# Designing a nanobody against bacterial ribonuclease P protein

How does a binder hold a surface that mixes oily side chains with charges and exposed backbone? Covering the nonpolar parts is generally favorable, but each polar group buried along the way needs a partner to replace the water it loses. That is the problem at this largely helical site on the protein component of bacterial ribonuclease P.

The target sequence is: MLARANRIVRADDYRTTVRRGRKSGTAHSVVYVRRRDDGMVRFGFIVAKTVGNAVVRNTVRRRLKGVCHELLPTLPPGVDVVIRALPGSPDVAWSTLLTDISEVVDRGVRA

The starting nanobody is: DVQLVESGGGLVQPGGSLRLSCAASGFTSDVKAMGWFRQAPGKEREFIGSINLRFGIKFYAVSEKGRFTISRDNSKNTLYLQMNSLRPEDTAVYYCAAIGLSGSGGQIQYWGQGTLVTVSS

Predicted complex (target, then binder):
């Protein structure tokens, strides 16, 4: 379970990450990565109604949180990541989510 | 107790290659990743790259794209750093780290003693 300290909770932090972060896409997600100077690694999730009903959206959020929990120990401090789920993401295997998201997050951190 | 022992450091000529090893033991269930860091004289410790222990997902720092490769031998619980096309600025003490997660989401880092790599003519 992704801890509260590793979650983006403020709307301003979401907006800044989406606006100023490096944007990359996969077939199932749009990923924004922003570097800060230091601090906790944090993740935010945007799962709109176009993804599915409430049950489907909650499942997608849970799976993405699991992916981010696996990435967390490998990332340097001061990284904010926002993941926007796209339609079709509910049908993607968890291992594919992990692989694809890790690749675009890696590129965003490197940049 | 988490134990990390680096080896394979030494003197190498510019353009050369070196493979560092990190023998690991005593991992607790909170350990989720391993990584390599380095510290040159007078500089802060620098992240090189890491690997997720469960799925083998790797991350690398911007500093030297494509020259360094992290790999792991699960059967020997050993982490490797392959360094190619070495330059004098790669001279540093190289550290292996094990990285765990606390319940509050903080990273807990366990460090080896380091192995010195000197790149010089």
């Amino acid at each position: 379970m992704l801890a509260r300290a590793n979650r983006i909770v403020r709307a301003d932090d979401y907006r800044t990450t989406v606006r100023r972060g490096r944007k990359s896409g996969t077939a199932h997600s749009v990923v924004y990565v922003r570097r800060r100077d230091d601090g906790m690694v944090r993740f935010g999730f945007i799962v709109a109604k176009t993804v599915g009903n409430a049950v489907v959206r909650n499942t997608v959020r849970r799976r993405l949180k699991g992916v981010c929990h696996e990435l967390l120990p490998t990332l340097p401090p001061g990284v904010d990541v926002v993941i926007r789920a796209l339609p079709g993401s509910p049908d993607v295997a968890w291992s594919t989510l992990l692989t694809d998201i890790s690749e675009v997050v890696d590129r965003g951190v490197r940049a | 107790d988490v134990q990390l022992v680096e080896s394979g450091g030494g003197l190498v000529q510019p353009g050369g290659s070196l493979r560092l090893s990190c023998a690991a033991s005593g991992f607790t269930s909170d350990v989720k990743a391993m990584g390599w860091f380095r510290q040159a004289p007078g500089k802060e410790r620098e992240f090189i790259g890491s690997i997720n222990l469960r799925f083998g997902i790797k991350f690398y720092a911007v500093s030297e794209k494509g020259r360094f490769t992290i790999s792991r031998d699960n059967s020997k619980n050993t982490l490797y750093l392959q360094m190619n096309s070495l330059r004098p600025e790669d001279t540093a003490v190289y550290y292996c780290a094990a990285i765990g997660l606390s319940g509050s989401g903080g990273q807990i880092q366990y460090w080896g003693q380091g192995t010195l790599v000197t790149v010089s003519s």

All structures and binding changes here are computed predictions, not measurements. Numbering is sequential along each chain and follows no antibody scheme. Each trial makes two edits to the best design so far, mostly in the nanobody's binding loops, CDR1, CDR2 and CDR3.

Trial 1. With Ser50→Gln and Ile57→Phe, the binder is predicted to rank far below the starting design. In CDR2, Ser50 hydrogen-bonds to the backbone of target Thr74, while Ile57 rests against target Leu98. Both replacements are larger and may crowd the interface, but the variant has no reliable predicted placement to confirm this.

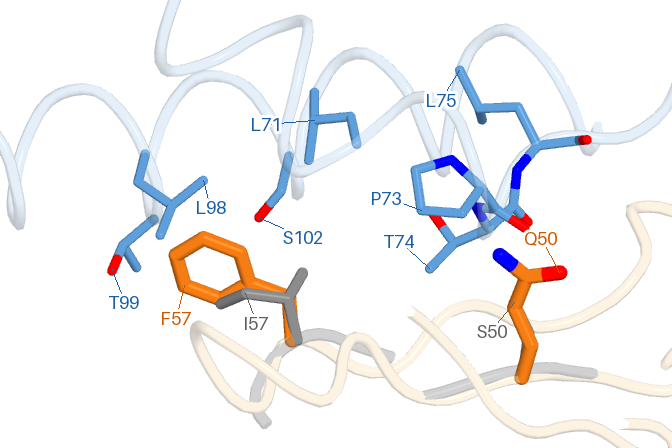
Ser50→Gln and Ile57→Phe are overlaid on the earlier pose, with old side chains gray, new ones orange, and target residues, including Thr74 and Leu98, blue. These views use one predicted model apiece and draw its polar contacts as dashes; some don't hold up in repeat predictions, and the text doesn't count them.

Trial 2. After Phe59→Arg and Ile99→Trp, the binder is expected to bind much more loosely. Phe59 in CDR2 covers target Leu71, Thr74, Leu75, Ser102, Val105 and Asp106, and Ile99 in CDR3 meets target Pro73. The new contacts are uncertain. Putting a charge on a largely nonpolar patch could be costly, as could tryptophan's bulk.

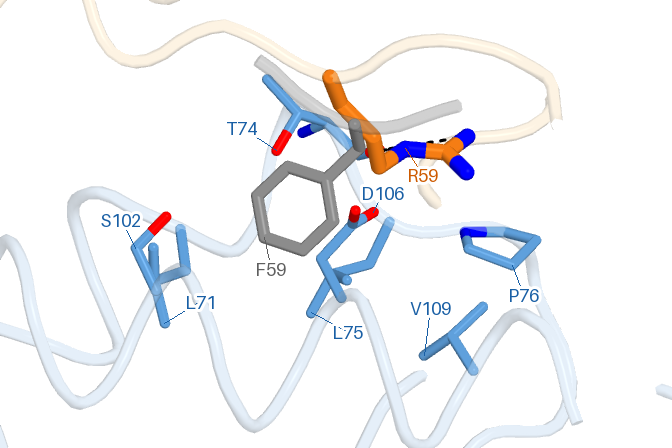
Phe59→Arg is shown with target Leu71, Thr74, Leu75 and Asp106.

Trial 3. As modelled, Lys32→Asp and Gly106→Tyr leave the binder holding the target far less tightly. Lys32 in CDR1 lies against target Pro73, and Gly106 in CDR3 grazes target Met40. No dependable pose emerges. Aspartate lacks lysine's long hydrocarbon stem, and tyrosine may restrict a loop shape that glycine allows.

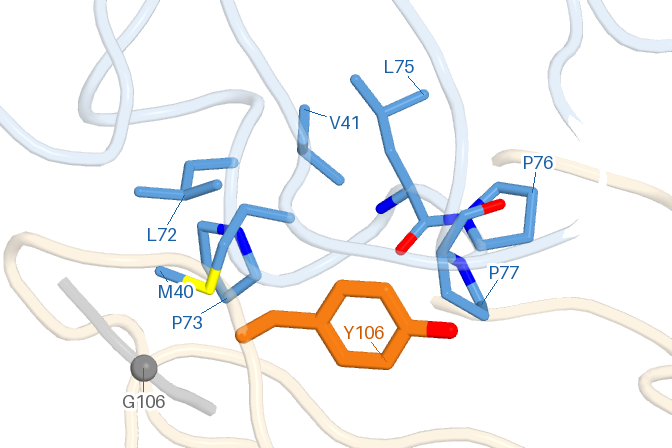
Gly106→Tyr is overlaid on the earlier pose near target Met40, Val41 and Pro77.

Trial 4. For Ala33→Arg and Asn52→Asp, the predicted binding verdict is strongly unfavorable. Ala33 in CDR1 touches target Pro73, while Asn52 in CDR2 hydrogen-bonds to the backbone and side chain of target Glu70. The variant cannot be placed with confidence, but aspartate could repel that glutamate, and arginine may not fit where alanine does.

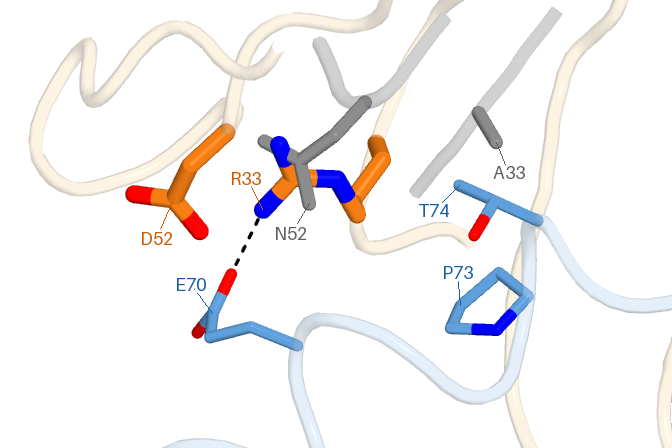
Ala33→Arg and Asn52→Asp appear beside target Glu70, Pro73 and Thr74.

Trial 5. Once Lys32→Phe and Phe55→Tyr are made, the binder is expected to grip far more loosely. Lys32 contacts target Pro73, and Phe55 in CDR2 leans on target Glu70, Trp94 and Leu98. One edit trades a flexible, charged chain for a rigid ring, while the other only adds a hydroxyl. With the new geometry unresolved, the contacts cannot assign blame.

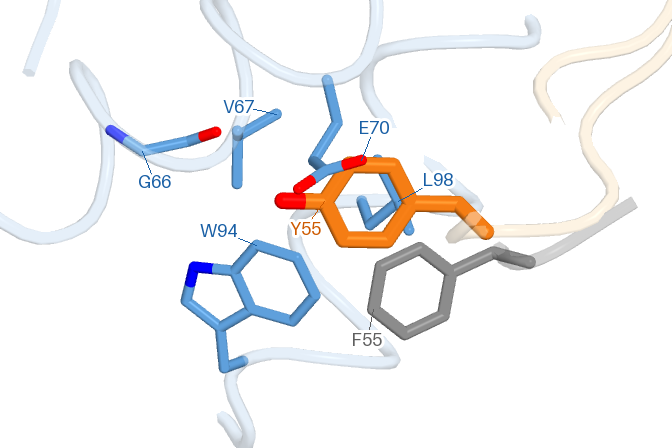
Phe55→Tyr is overlaid on the earlier pose by target Glu70, Trp94 and Leu98.

Trial 6. With Gly105→Tyr and Gln107→Val, the binder is predicted to fall far below the starting design. In CDR3, the backbone of Gly105 hydrogen-bonds to target Asn6, and Gln107 bonds to the backbone of target Leu72 and Leu75. The variant's position is unclear, though valine's side chain cannot make such bonds and tyrosine may distort the loop.

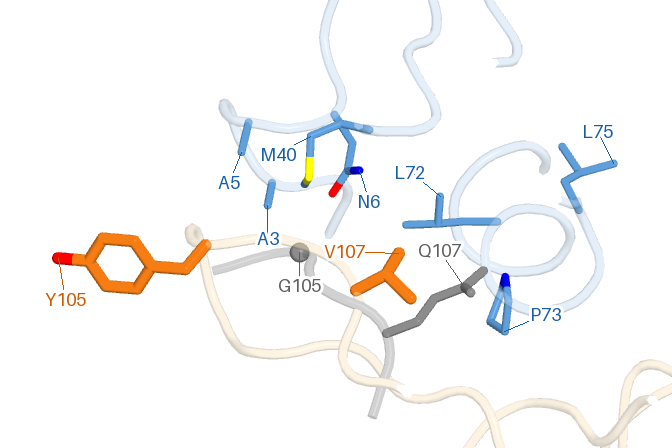
Gly105→Tyr and Gln107→Val are shown with target Asn6, Met40, Leu72 and Leu75.

Trial 7. After Ser50→Arg and Phe55→Leu, predicted binding is much weaker, and no trustworthy complex emerges. Arginine may overfill the space where serine bonds to target Thr74. Leucine stays hydrophobic but gives up the flat ring that lies against target Trp94 and Leu98.

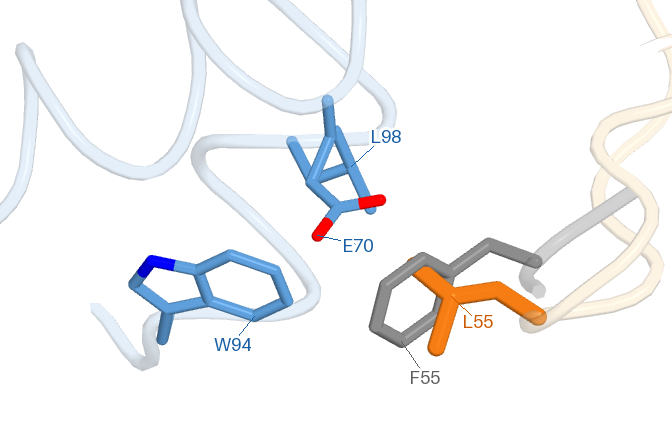
Phe55→Leu appears with target Glu70, Trp94 and Leu98.

Trial 8. Asn52→Arg and Gln107→Lys are expected to leave the binder much less tightly bound. Both original amides bond to the target's backbone, the first at Glu70 and the second at Leu72 and Leu75. Their charged replacements can donate hydrogen bonds too, but perhaps not with the same geometry. Where they settle is uncertain.

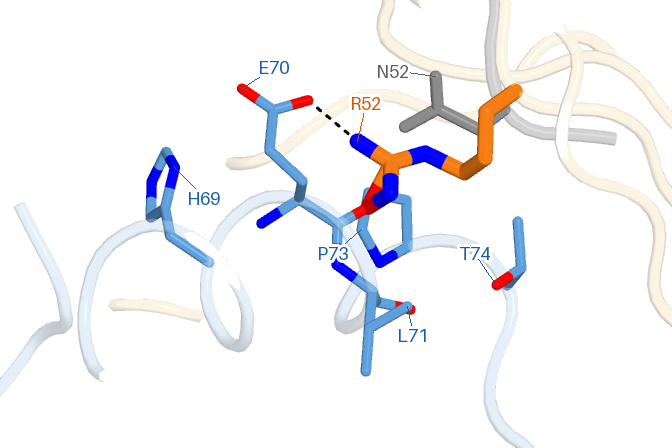
Asn52→Arg is shown near target Glu70, Pro73 and Thr74.

Trial 9. For Ile51→Ser and Leu101→His, the computed binding verdict is heavily unfavorable, with no clear pose. Ile51 in CDR2 only brushes target Thr74, so it may matter more to the nanobody's own fold. Leu101 in CDR3 covers target His69, Leu72 and Pro73, a mostly nonpolar surface that histidine may suit poorly.

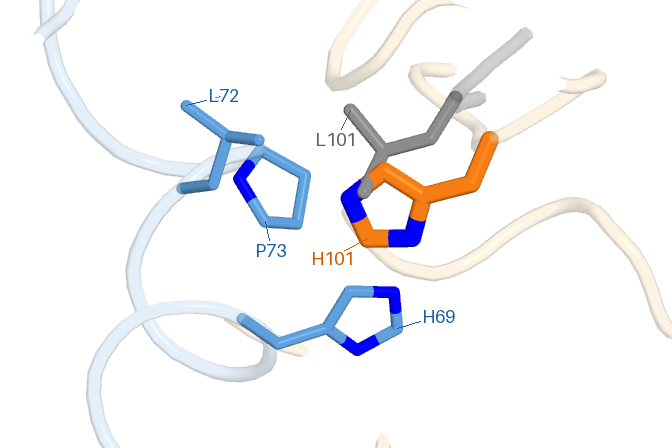
Leu101→His appears beside target His69, Leu72 and Pro73.

Trial 10. Once Arg54→Lys and Leu101→Val are made, the binder is predicted to grip more loosely. The salt bridge from Arg54 in CDR2 to target Glu70 fades to a glancing contact. Valine keeps target Leu72 and Pro73 but misses His69. Binder Ser50 also loses its close fit to target Thr74, and binder Phe59 draws away from target Leu71 and Ser102, so the cost may be spread across the interface.

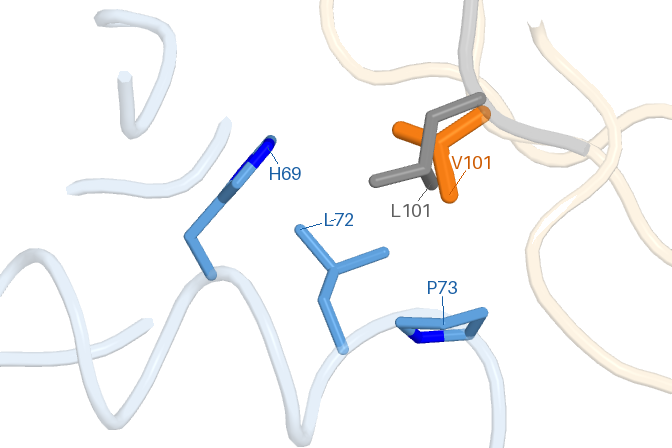
Leu101→Val is shown with target His69, Leu72 and Pro73.

Trial 11. With Leu101→Ile and Gly103→Pro, the binder is predicted to rank alongside the starting design, which remains the best design so far. Isoleucine keeps target Leu72 and Pro73 but loses His69, and proline, like glycine, skims target Ala3. The backbone bond from binder Tyr60 to target Arg110 also disappears, suggesting that neither lost contact is essential.

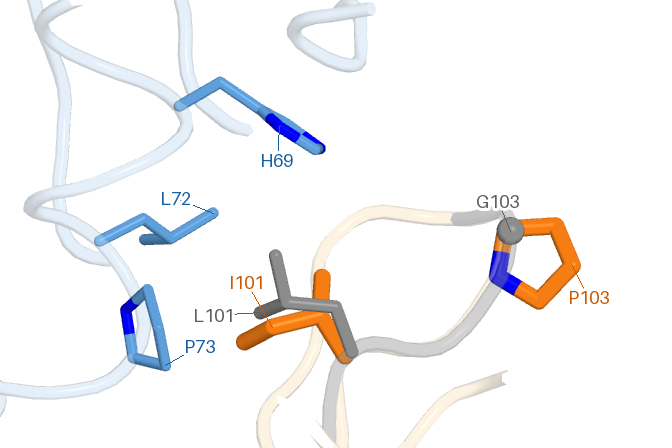
Leu101→Ile and Gly103→Pro appear with target His69, Leu72 and Pro73.

Trial 12. After Ser50→Thr and Gly105→Ala, the binder is expected to bind far more weakly. Each edit adds just a methyl group, one beside the hydrogen bond to target Thr74 and the other beside the bond to target Asn6. Yet no reliable pose results, suggesting that at least one position has very little tolerance for bulk.

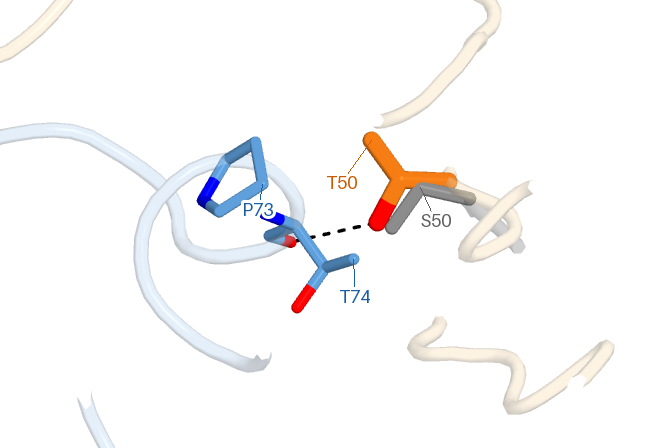
Ser50→Thr is shown beside target Pro73 and Thr74.

Trial 13. As modelled, Ser50→Gln and Phe59→Lys leave the binder with a much weaker hold, and its placement is doubtful. Glutamine may be too long to reproduce serine's bond to target Thr74. Lysine, like arginine earlier, brings a charge where phenylalanine covers target Leu71, Leu75 and Val105.

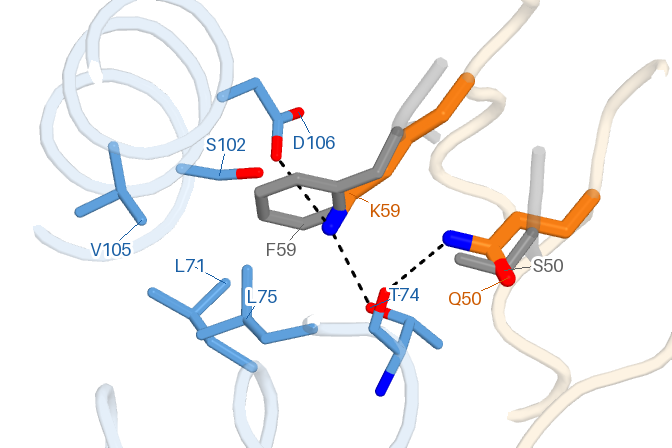
Ser50→Gln and Phe59→Lys appear with target Leu71, Thr74, Leu75 and Val105.

Trial 14. For Phe55→Tyr and Gln109→Tyr, the predicted binding verdict is favorable, and both edits are carried forward. Tyr55 keeps target Glu70 and Leu98 but loses Trp94, while CDR3 position 109 has no steady target contact before or after. Binder Phe59 loses target Ser102, and binder Tyr60 loses its backbone bond to target Arg110, so the contacts do not explain the gain. Since Tyr55 is tolerated here, Lys32→Phe becomes the likelier culprit in trial 5.

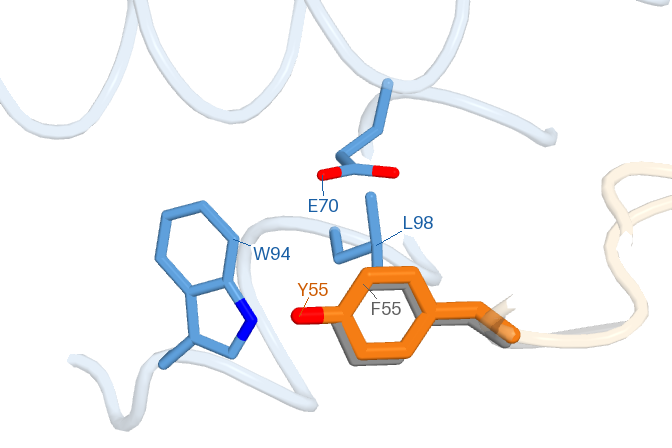
Phe55→Tyr is shown with target Glu70, Trp94 and Leu98.

Trial 15. Once Ala33→Gly and Ser104→Gly are made, the binder is expected to grip more tightly than the trial 14 design, and both edits are kept. Position 33 trades its contact with target Pro73 for a light touch on Thr74. Position 104 in CDR3 still only skims target Ala3, Ala5, Asn6 and Met40. Glycine may let the loops settle more comfortably, though these contacts show no clear cause.

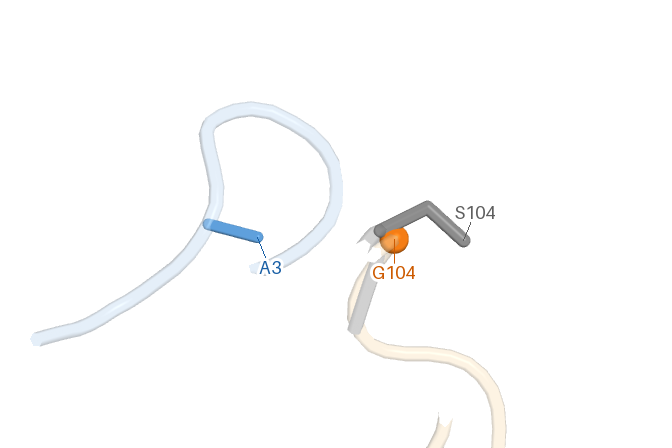
Ser104→Gly appears near target Ala3.

Trial 16. With Ser50→Asn and Gly105→Ala, the binder is expected to rank far below the best design so far, now that of trial 15. Asparagine still touches target Thr74 and bonds to its backbone, and alanine keeps the backbone bond to target Asn6. The unchanged contacts leave the drop unexplained, although strain from the larger residues is possible.

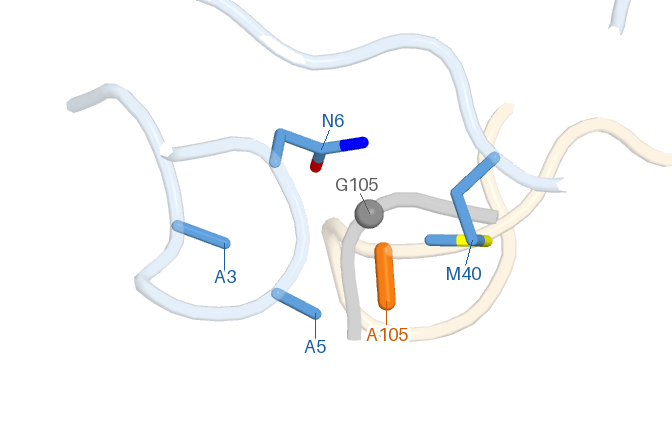
Gly105→Ala is shown with target Ala3, Ala5, Asn6 and Met40.

Trial 17. After Arg54→Lys and Gln107→Arg, the binder is predicted to bind more loosely. This time lysine keeps the salt bridge to target Glu70, and arginine preserves the bonds glutamine now makes to the backbone of target Leu72, Pro73 and Leu75. However, framework residue Tyr60 loses its backbone bond to target Asp106, hinting that the edits shift the binder's seating.

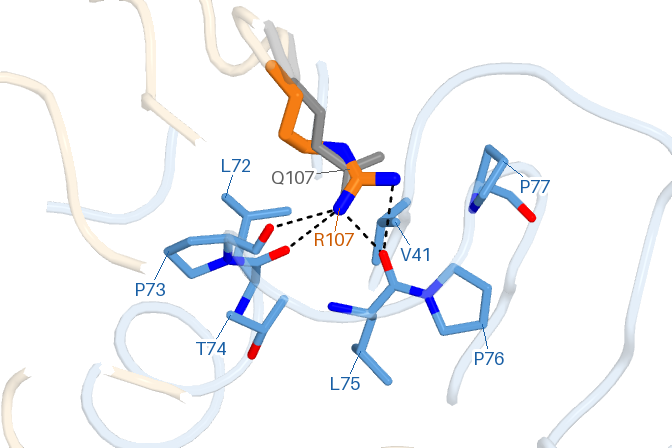
Gln107→Arg appears beside target Leu72, Pro73 and Leu75.

Trial 18. As modelled, Tyr55→Ile and Tyr109→Phe leave the binder far less tightly attached. In the best design so far, Tyr55 reaches target Glu70, Trp94 and Leu98, whereas isoleucine keeps only Leu98. Tyr109 grazes target Leu75 and Pro77, and phenylalanine only Pro77. Losing the ring at position 55 seems the likelier cause, though the trial does not isolate it.

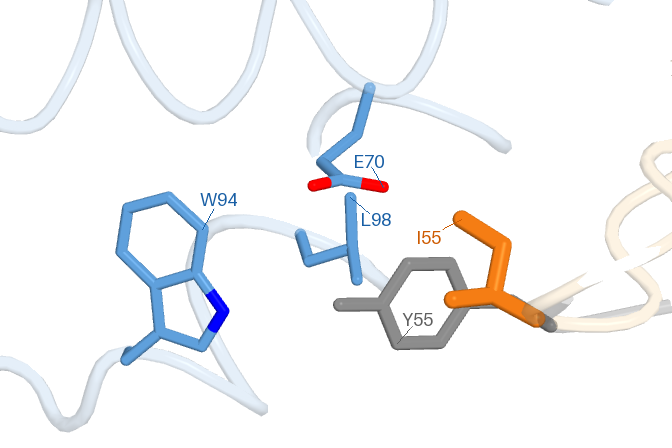
Tyr55→Ile is shown with target Glu70, Trp94 and Leu98.

Trial 19. For Ser50→Ile and Asn52→Ser, the modelled binding verdict is unfavorable. Isoleucine touches target Thr74 without a hydrogen bond, and Ser52 bonds to the side chain of target Glu70 instead of its backbone. The binder also loses Arg54's salt bridge, Phe47's contact with target Pro76 and Ile57's with target Leu71. A new backbone bond from binder Tyr55 to target Glu70 and contact from binder Ile99 to target Pro73 apparently do not compensate.

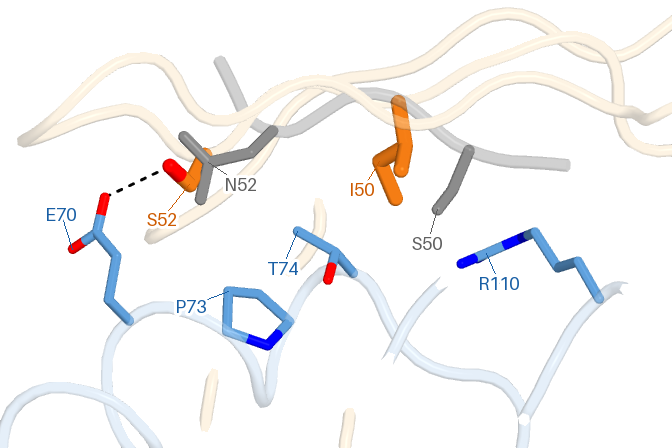
Ser50→Ile and Asn52→Ser appear with target Glu70, Pro73 and Thr74.

The best design overall comes from trial 15 and carries Ala33→Gly, Phe55→Tyr, Ser104→Gly and Gln109→Tyr. It has a confidently modelled interface and is predicted to bind far better than the starting design. Its sequence is: DVQLVESGGGLVQPGGSLRLSCAASGFTSDVKGMGWFRQAPGKEREFIGSINLRYGIKFYAVSEKGRFTISRDNSKNTLYLQMNSLRPEDTAVYYCAAIGLSGGGGQIYYWGQGTLVTVSS

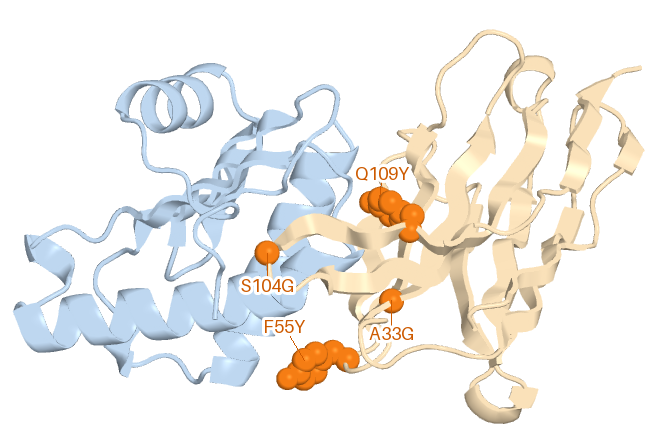
The whole final complex shows the target in pale blue, the binder in pale orange and the changed side chains as orange spheres.

What does this target want from a binder? The predictions favor nonpolar cover for its helices: Phe59 over target Leu71, Leu75 and Val105, Ile57 against target Leu98, and an aromatic ring at position 55 beside target Trp94. Binder Lys32 and a leucine or isoleucine at 101 flank target Pro73, while binder Phe47 meets target Pro76.

They also favor neutral partners for the target's backbone, with binder Ser50, Asn52 and Gln107 bonding along the target stretch from Glu70 to Leu75. Binder Arg54 pairs with target Glu70, and the backbones of binder Tyr60 and Gly105 reach target Asp106 and Asn6, respectively. Glycines at binder positions 33 and 104 are favored together, as are tyrosines at 55 and 109.

Because the edits come in pairs, each single-position lesson is an inference. Still, the predictions argue against enlarging the binder's Ser50 or Gly105, putting a charge at 52, 59 or 107, shortening Arg54 to lysine, or removing the ring at 55.